Researcher: The target is a PemK/MazF family toxin from a bacterial type II toxin-antitoxin system: MPITIHPKVGQILLCDFSRGFKEPEMVKPERPVIVLSPEMKGRPRLVTVVALSTTPPNPVMPYHLELPRACLPQLGRFQDRRSWVKGDMVYAVGFHRLELIRLGKRDPNTGKRLYFKDRLGRERMRDVYACVLQALNLGRLEPHL

The starting antibody Fv is: VH: QVQLQESGPGLVKPSETLSLTCTVSGFSDSPLHLHWVRQAPGKGLEWLGVITRSGATGYNTPFTSRLTISVDTSKNQFSLKLSSVTAADTAVYYCARLWPPTTAHWGQGTLVTVSS VL: EIVLTQSPDFQSVTPKEKVTITCRASQSVFSNLHWYQQKPDQSPKLLIKHASILESGIPSRFSGSGSGTDFTLTINSLEAEDAATYYCQQSLDYPLTFGQGTKLEIK

Modeller: The structures and binding effects here may be plausible, but all are computed, not measured.

Researcher: The first design combines H:Asp29Leu and H:Ala56Asp, where H: and L: mark the heavy and light chains, target residues have no prefix, and each chain is numbered sequentially. What happens?

Modeller: In the parent, H:Asp29 rests against Pro68 and H:Ala56 against Trp84. Predicted affinity is much lower with the pair. The antibody cannot be placed reliably, so there are no new contacts to read. A charge beside the tryptophan ring may be costly, but neither substitution is tested alone.

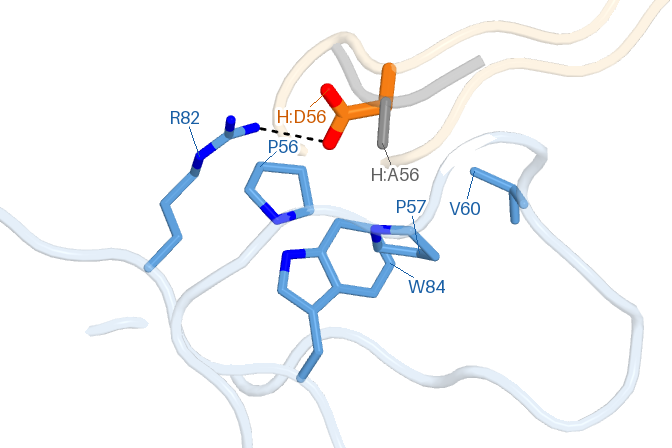
H:Ala56Asp near Val60, Arg82 and Trp84, with the old side chain gray, the new one orange and target residues blue. Here and below, any dashes link polar atoms that lie close in one sampled model; a bond that most other predictions lack is treated as absent in the text.

Researcher: What about H:Gly58Asn, again on the starting design?

Modeller: The glycine only grazes Pro59 and Val60 in a target loop. Asparagine is predicted to improve binding, and this design becomes the parent. The new CDR-H2 side chain lies against both residues, and there is a hydrogen bond to the Val60 backbone. It probably fills space that glycine leaves empty while giving the main chain a polar partner.

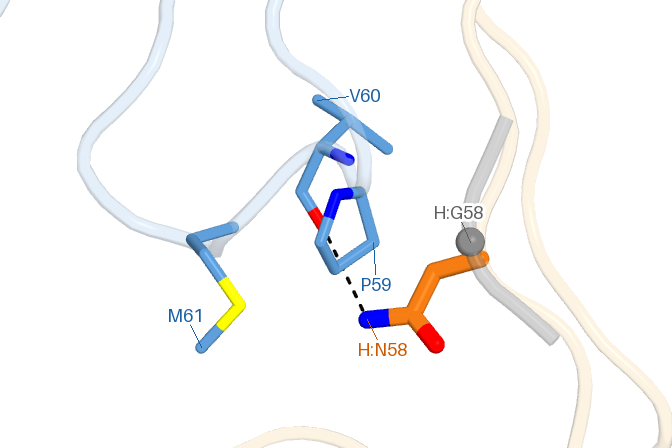
H:Gly58Asn beside Pro59, Val60 and Met61.

Researcher: In CDR-L1, L:Ser31 sits against Arg140. How does L:Ser31Asn compare?

Modeller: Predicted affinity is about the same, so the parent stays. Asparagine meets Arg140 much as serine does, which suggests that either small polar side chain serves here.

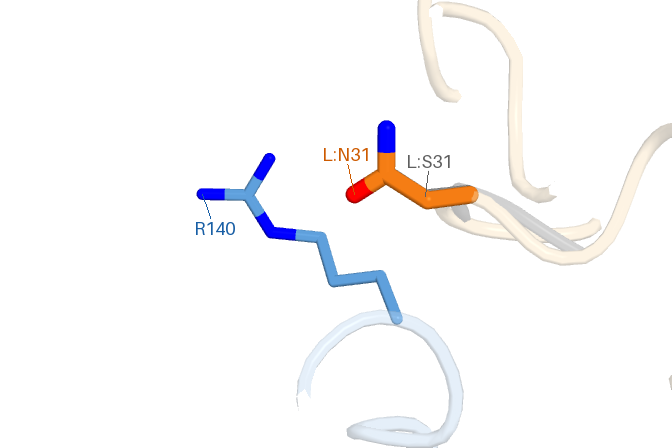
L:Ser31Asn next to Arg140.

Researcher: And H:Val50Thr, where the valine just brushes Val60?

Modeller: That is predicted to impair binding severely, and valine is kept. No dependable arrangement of the complex emerges, so contacts cannot explain the result. Threonine is nearly the same size as valine, so my inference is that its hydroxyl is unwelcome in a nonpolar spot that may support CDR-H2.

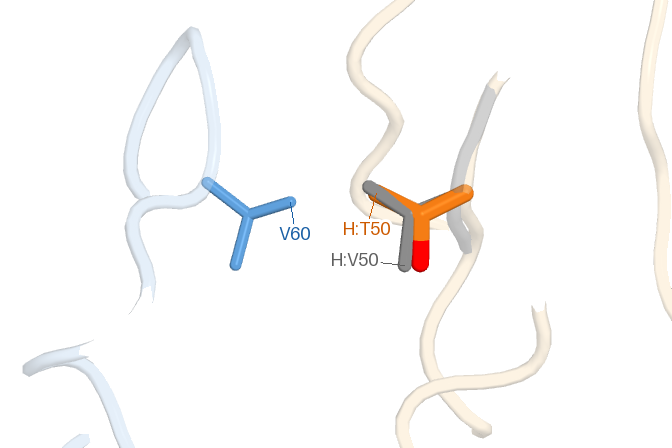
H:Val50Thr with the target's Val60.

Researcher: Suppose H:Ser54Pro comes with L:Tyr94Trp.

Modeller: H:Ser54 hydrogen-bonds to Glu66 through both backbone and side chain, and touches Arg82. L:Tyr94 lies across Val60, Met61 and Pro62. This design has far lower predicted affinity and is set aside. Its position on the target is uncertain. Proline lacks both the hydroxyl and the backbone NH that can donate to a glutamate, and tryptophan may be too bulky for the tyrosine's place. Either or both could be responsible.

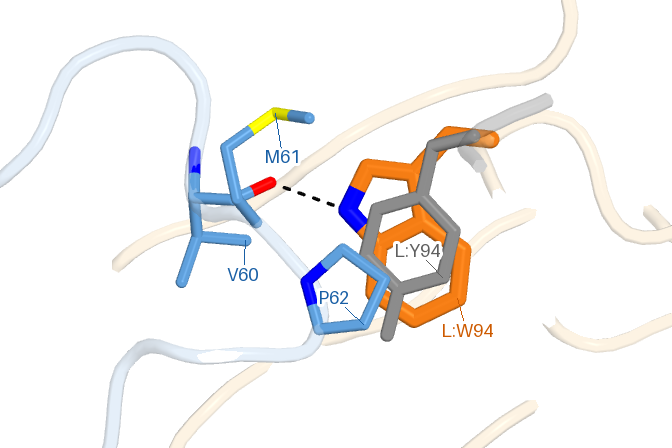
L:Tyr94Trp alongside Val60, Met61 and Pro62.

Researcher: What do H:Trp99Val and L:Phe30Thr do together?

Modeller: H:Trp99, in CDR-H3, nestles against Leu65 and Cys131 and hydrogen-bonds to the Pro62 backbone, while L:Phe30 leans on Asn137. Predicted affinity is much lower, and neither substitution is kept. The valine makes no lasting contact with the target, whereas the threonine still reaches Asn137, and L:Ile53 picks up Pro143. Losing the large ring from a hydrophobic patch seems the likelier cause, though the pairing leaves that open.

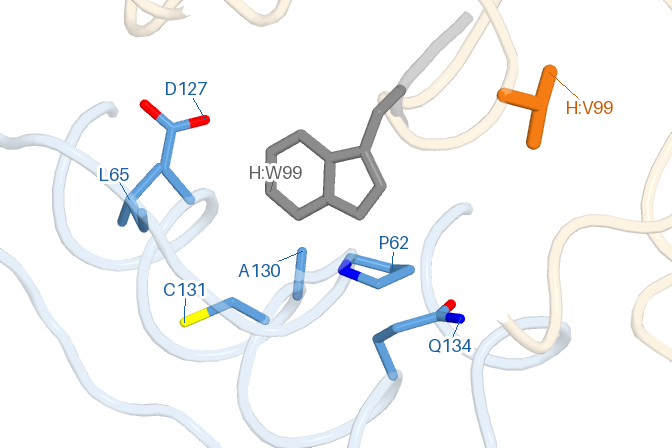
H:Trp99Val among target residues including Pro62, Leu65 and Cys131.

Researcher: In CDR-L3, how does L:Ser91Gly with L:Asp93Val fare?

Modeller: L:Ser91 bonds to Gln134 through its backbone, and L:Asp93 has only glancing contact with Met61 and Pro62. The pair is predicted to improve binding, and both pass into the parent. Glycine keeps the Gln134 bond, and valine remains at the fringe. Elsewhere, H:Pro100 meets Leu65, L:Ile53 meets Arg140 and the H:Thr102 backbone bonds to Glu142, while H:Trp99 loses its bond to Pro62. Perhaps the antibody settles differently, or shedding a charge near nonpolar residues helps, but the local contacts do not explain the gain.

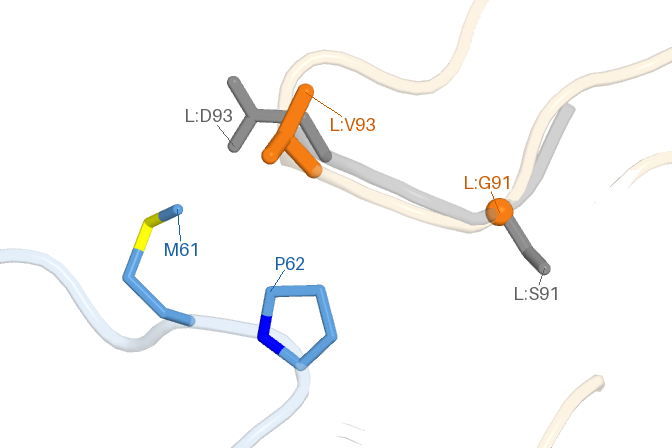
L:Ser91Gly and L:Asp93Val with Met61 and Pro62.

Researcher: What if L:Val93Tyr follows, together with H:Arg53Ile?

Modeller: The valine skims Met61 and Pro62, and H:Arg53 is only just in reach of Glu66 and Arg82. Predicted affinity is essentially unchanged, so the parent is retained. Tyrosine makes fuller contact with Met61, and the isoleucine's backbone bonds to Glu66. These may be peripheral contacts worth little, or the two effects may cancel.

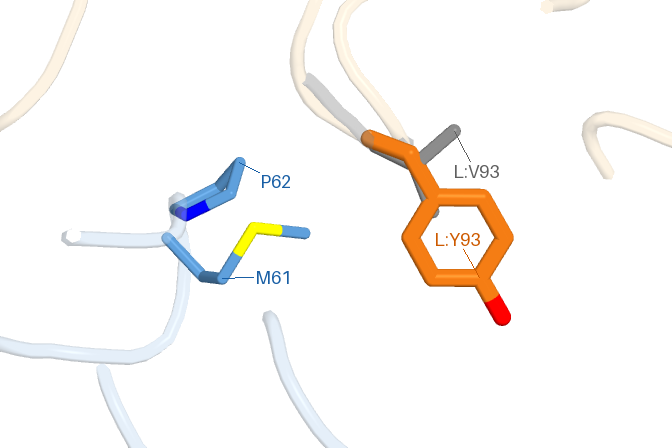
L:Val93Tyr near Met61 and Pro62.

Researcher: How about H:Ser28Gly with L:Leu92Lys?

Modeller: H:Ser28 has no persistent contact with the target, and L:Leu92 rests on Asn137. Predicted affinity is higher, making this the new parent. The glycine also stays clear of the target, and the lysine lightly touches Pro62, Gln134 and Asn137. L:Asn32 gains a hydrogen bond to Asn137, while H:Thr52 loses contact with Val60. Replacing leucine may make room for that bond, or glycine may relax CDR-H1, so neither can take the credit alone.

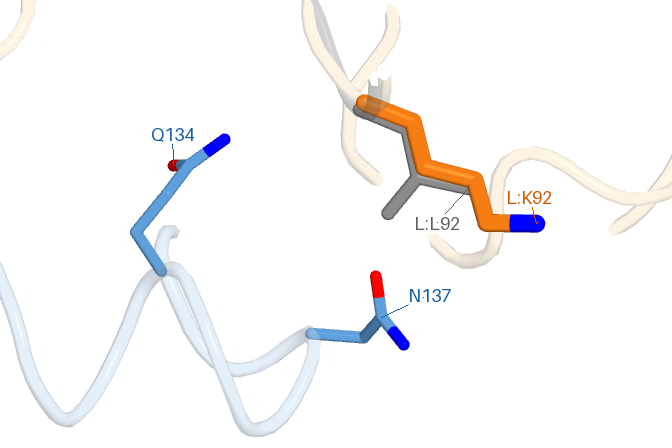
L:Leu92Lys beside Gln134 and Asn137.

Researcher: H:Asp29 still sits against Pro68. What does H:Asp29Met do by itself?

Modeller: It is predicted to impair binding, and aspartate stays. Methionine touches Pro68 too, but H:Ser30 loses its hydrogen bond to Arg124 and H:Pro31 comes away from Pro68. Aspartate may help hold CDR-H1 in a shape that positions those neighbours. That would also fit the earlier design with leucine here.

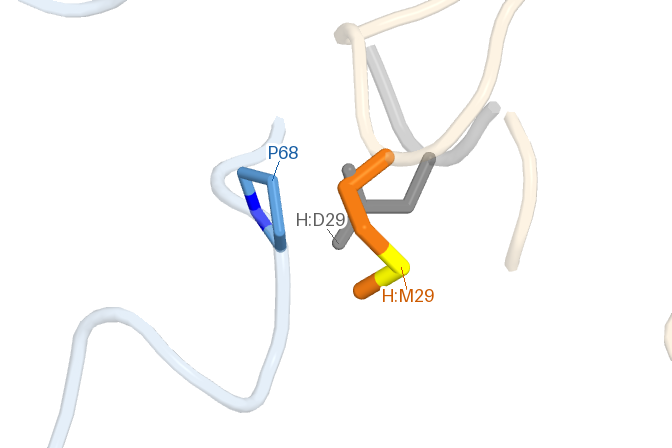
H:Asp29Met next to Pro68.

Researcher: And H:Pro31Trp combined with L:Ile53Gln?

Modeller: H:Pro31 fits against Leu65, Pro68 and Asp127, and L:Ile53 against Arg140 and Pro143. Predicted affinity is lower, so both are dropped. Tryptophan keeps Leu65 and Asp127 but misses Pro68, and glutamine trades the isoleucine's contacts for a bond to the Arg140 backbone. Among other shifts, H:Arg53 approaches the like-charged Arg82, H:Trp99 loses a bond it makes to Glu142 in the parent, and H:Pro100 moves from Leu65 to Glu142. A poorer overall fit seems likely, from either substitution or both.

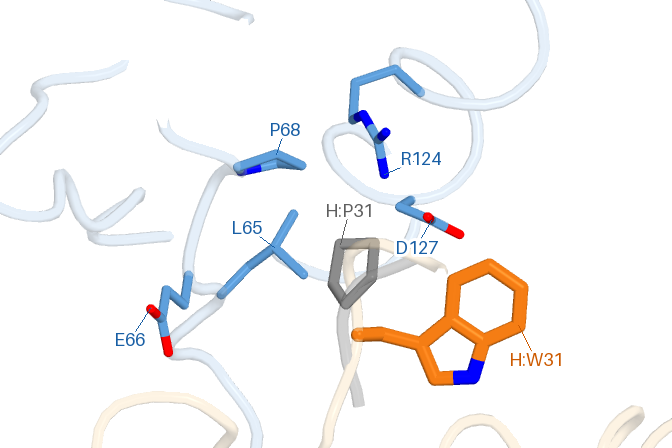
H:Pro31Trp among target residues including Leu65, Pro68 and Asp127.

Researcher: What about L:Tyr94Arg alone, replacing the ring that covers Val60, Met61 and Pro62?

Modeller: Predicted affinity is far lower, and tyrosine remains. Arginine still contacts Met61 and Pro62, but bonds to the Val60 backbone instead of lying against that residue. Farther off, H:Thr102 gains contact with Glu142, but H:Ser30 loses Arg124, H:Pro31 loses Pro68, H:Trp99 loses Glu142, and H:Arg53 nears Arg82. This nonpolar stretch probably suits the tyrosine ring better than a flexible, charged chain.

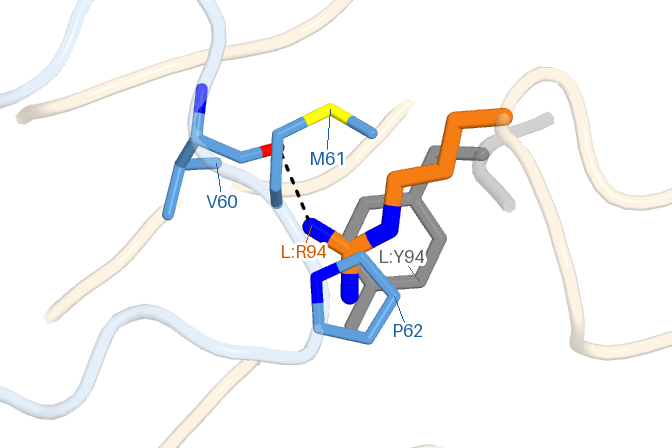
L:Tyr94Arg with Val60, Met61 and Pro62.

Researcher: How does L:Tyr94Met do when paired with H:Pro31Arg?

Modeller: The tyrosine covers that same loop, and the proline meets Leu65, Pro68 and Asp127. Replacing both is predicted to impair binding greatly, and the parent stands. Arginine forms a salt bridge with Asp127 but gives up Leu65 and Pro68, while methionine holds only Met61 and Pro62. H:Thr57 and H:Asn58 each lose a contact with Val60, and H:His33 loses its bond to His64. The salt bridge apparently cannot repay the combined loss of fit.

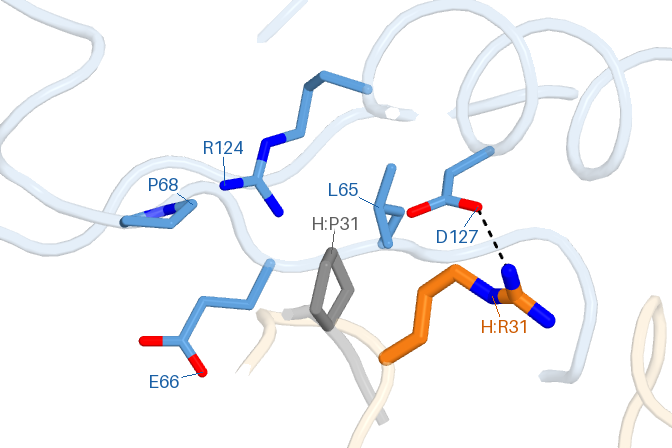
H:Pro31Arg near Leu65, Pro68, Arg124 and Asp127.

Researcher: What happens with H:His33Tyr and L:Ser31Gly?

Modeller: H:His33 hydrogen-bonds to the His64 backbone, and L:Ser31 touches Arg140. The design's predicted affinity is lower, and it is not carried forward. Tyrosine bonds to the backbones of both His64 and Glu66, but glycine has no stable target contact. H:Pro31 also slips from Pro68 and H:Pro100 from Leu65, and H:Asn58 no longer lies against Val60. The larger ring may push its neighbours away, though losing the serine could also contribute.

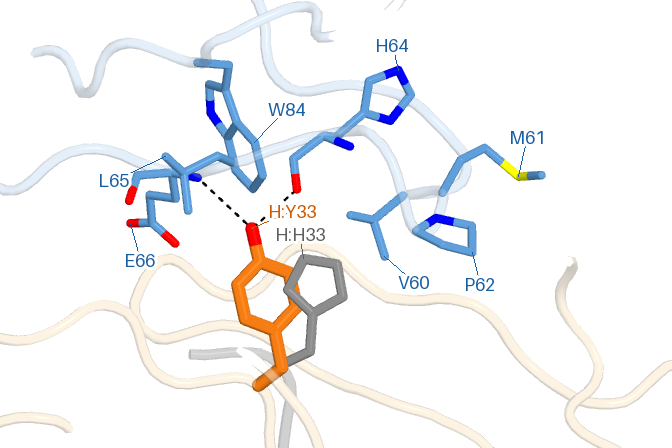
H:His33Tyr among target residues including His64, Leu65, Glu66 and Trp84.

Researcher: Which design ranks highest overall?

Modeller: The one carrying H:Ser28Gly, H:Gly58Asn, L:Ser91Gly, L:Leu92Lys and L:Asp93Val, whose predicted affinity is much higher than the starting design's. Its interface is modelled with confidence, and its sequence is: VH: QVQLQESGPGLVKPSETLSLTCTVSGFGDSPLHLHWVRQAPGKGLEWLGVITRSGATNYNTPFTSRLTISVDTSKNQFSLKLSSVTAADTAVYYCARLWPPTTAHWGQGTLVTVSS VL: EIVLTQSPDFQSVTPKEKVTITCRASQSVFSNLHWYQQKPDQSPKLLIKHASILESGIPSRFSGSGSGTDFTLTINSLEAEDAATYYCQQGKVYPLTFGQGTKLEIK

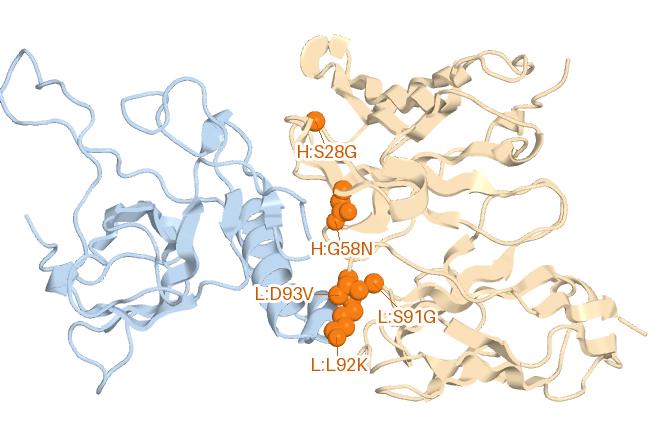
The whole final complex, with the target pale blue, the binder pale orange and side chains that differ from the start as orange spheres.

Researcher: So what does this target want from a binder?

Modeller: Along the loop from Pro59 to Pro62, the predictions favor tyrosine at L:94 and asparagine at H:58, with nonpolar valine at H:50 nearby. Each is supported by a single substitution, and the H:Thr57 backbone adds a bond to Val60. Along the strand from His64 to Glu66, they favor compact hydrogen-bonding residues, namely H:His33, H:Thr52 and H:Ser54, with small H:Ala56 against Trp84. Leu65 is covered by the rings of H:Pro31, H:Trp99 and H:Pro100, while H:Asp29 meets Pro68 and H:Ser30 bonds to Arg124.

From Gln134 to Pro143, they favor a mixture of hydrogen bonds from L:Gly91, L:Asn32, L:His50 and H:Thr102, and close contact from L:Phe30, L:Ile53 and a small polar residue at L:31. H:53 and L:93 appear more tolerant.

The predictions disfavor arginine at L:94, threonine at H:50 and methionine at H:29. Less certainly, since the evidence comes from pairs, they disfavor bulkier residues at H:31 or H:33, proline at H:54, a negative charge at H:56 and a small residue at H:99. They also give little reason to add a hydrogen bond or salt bridge at the cost of the surrounding fit.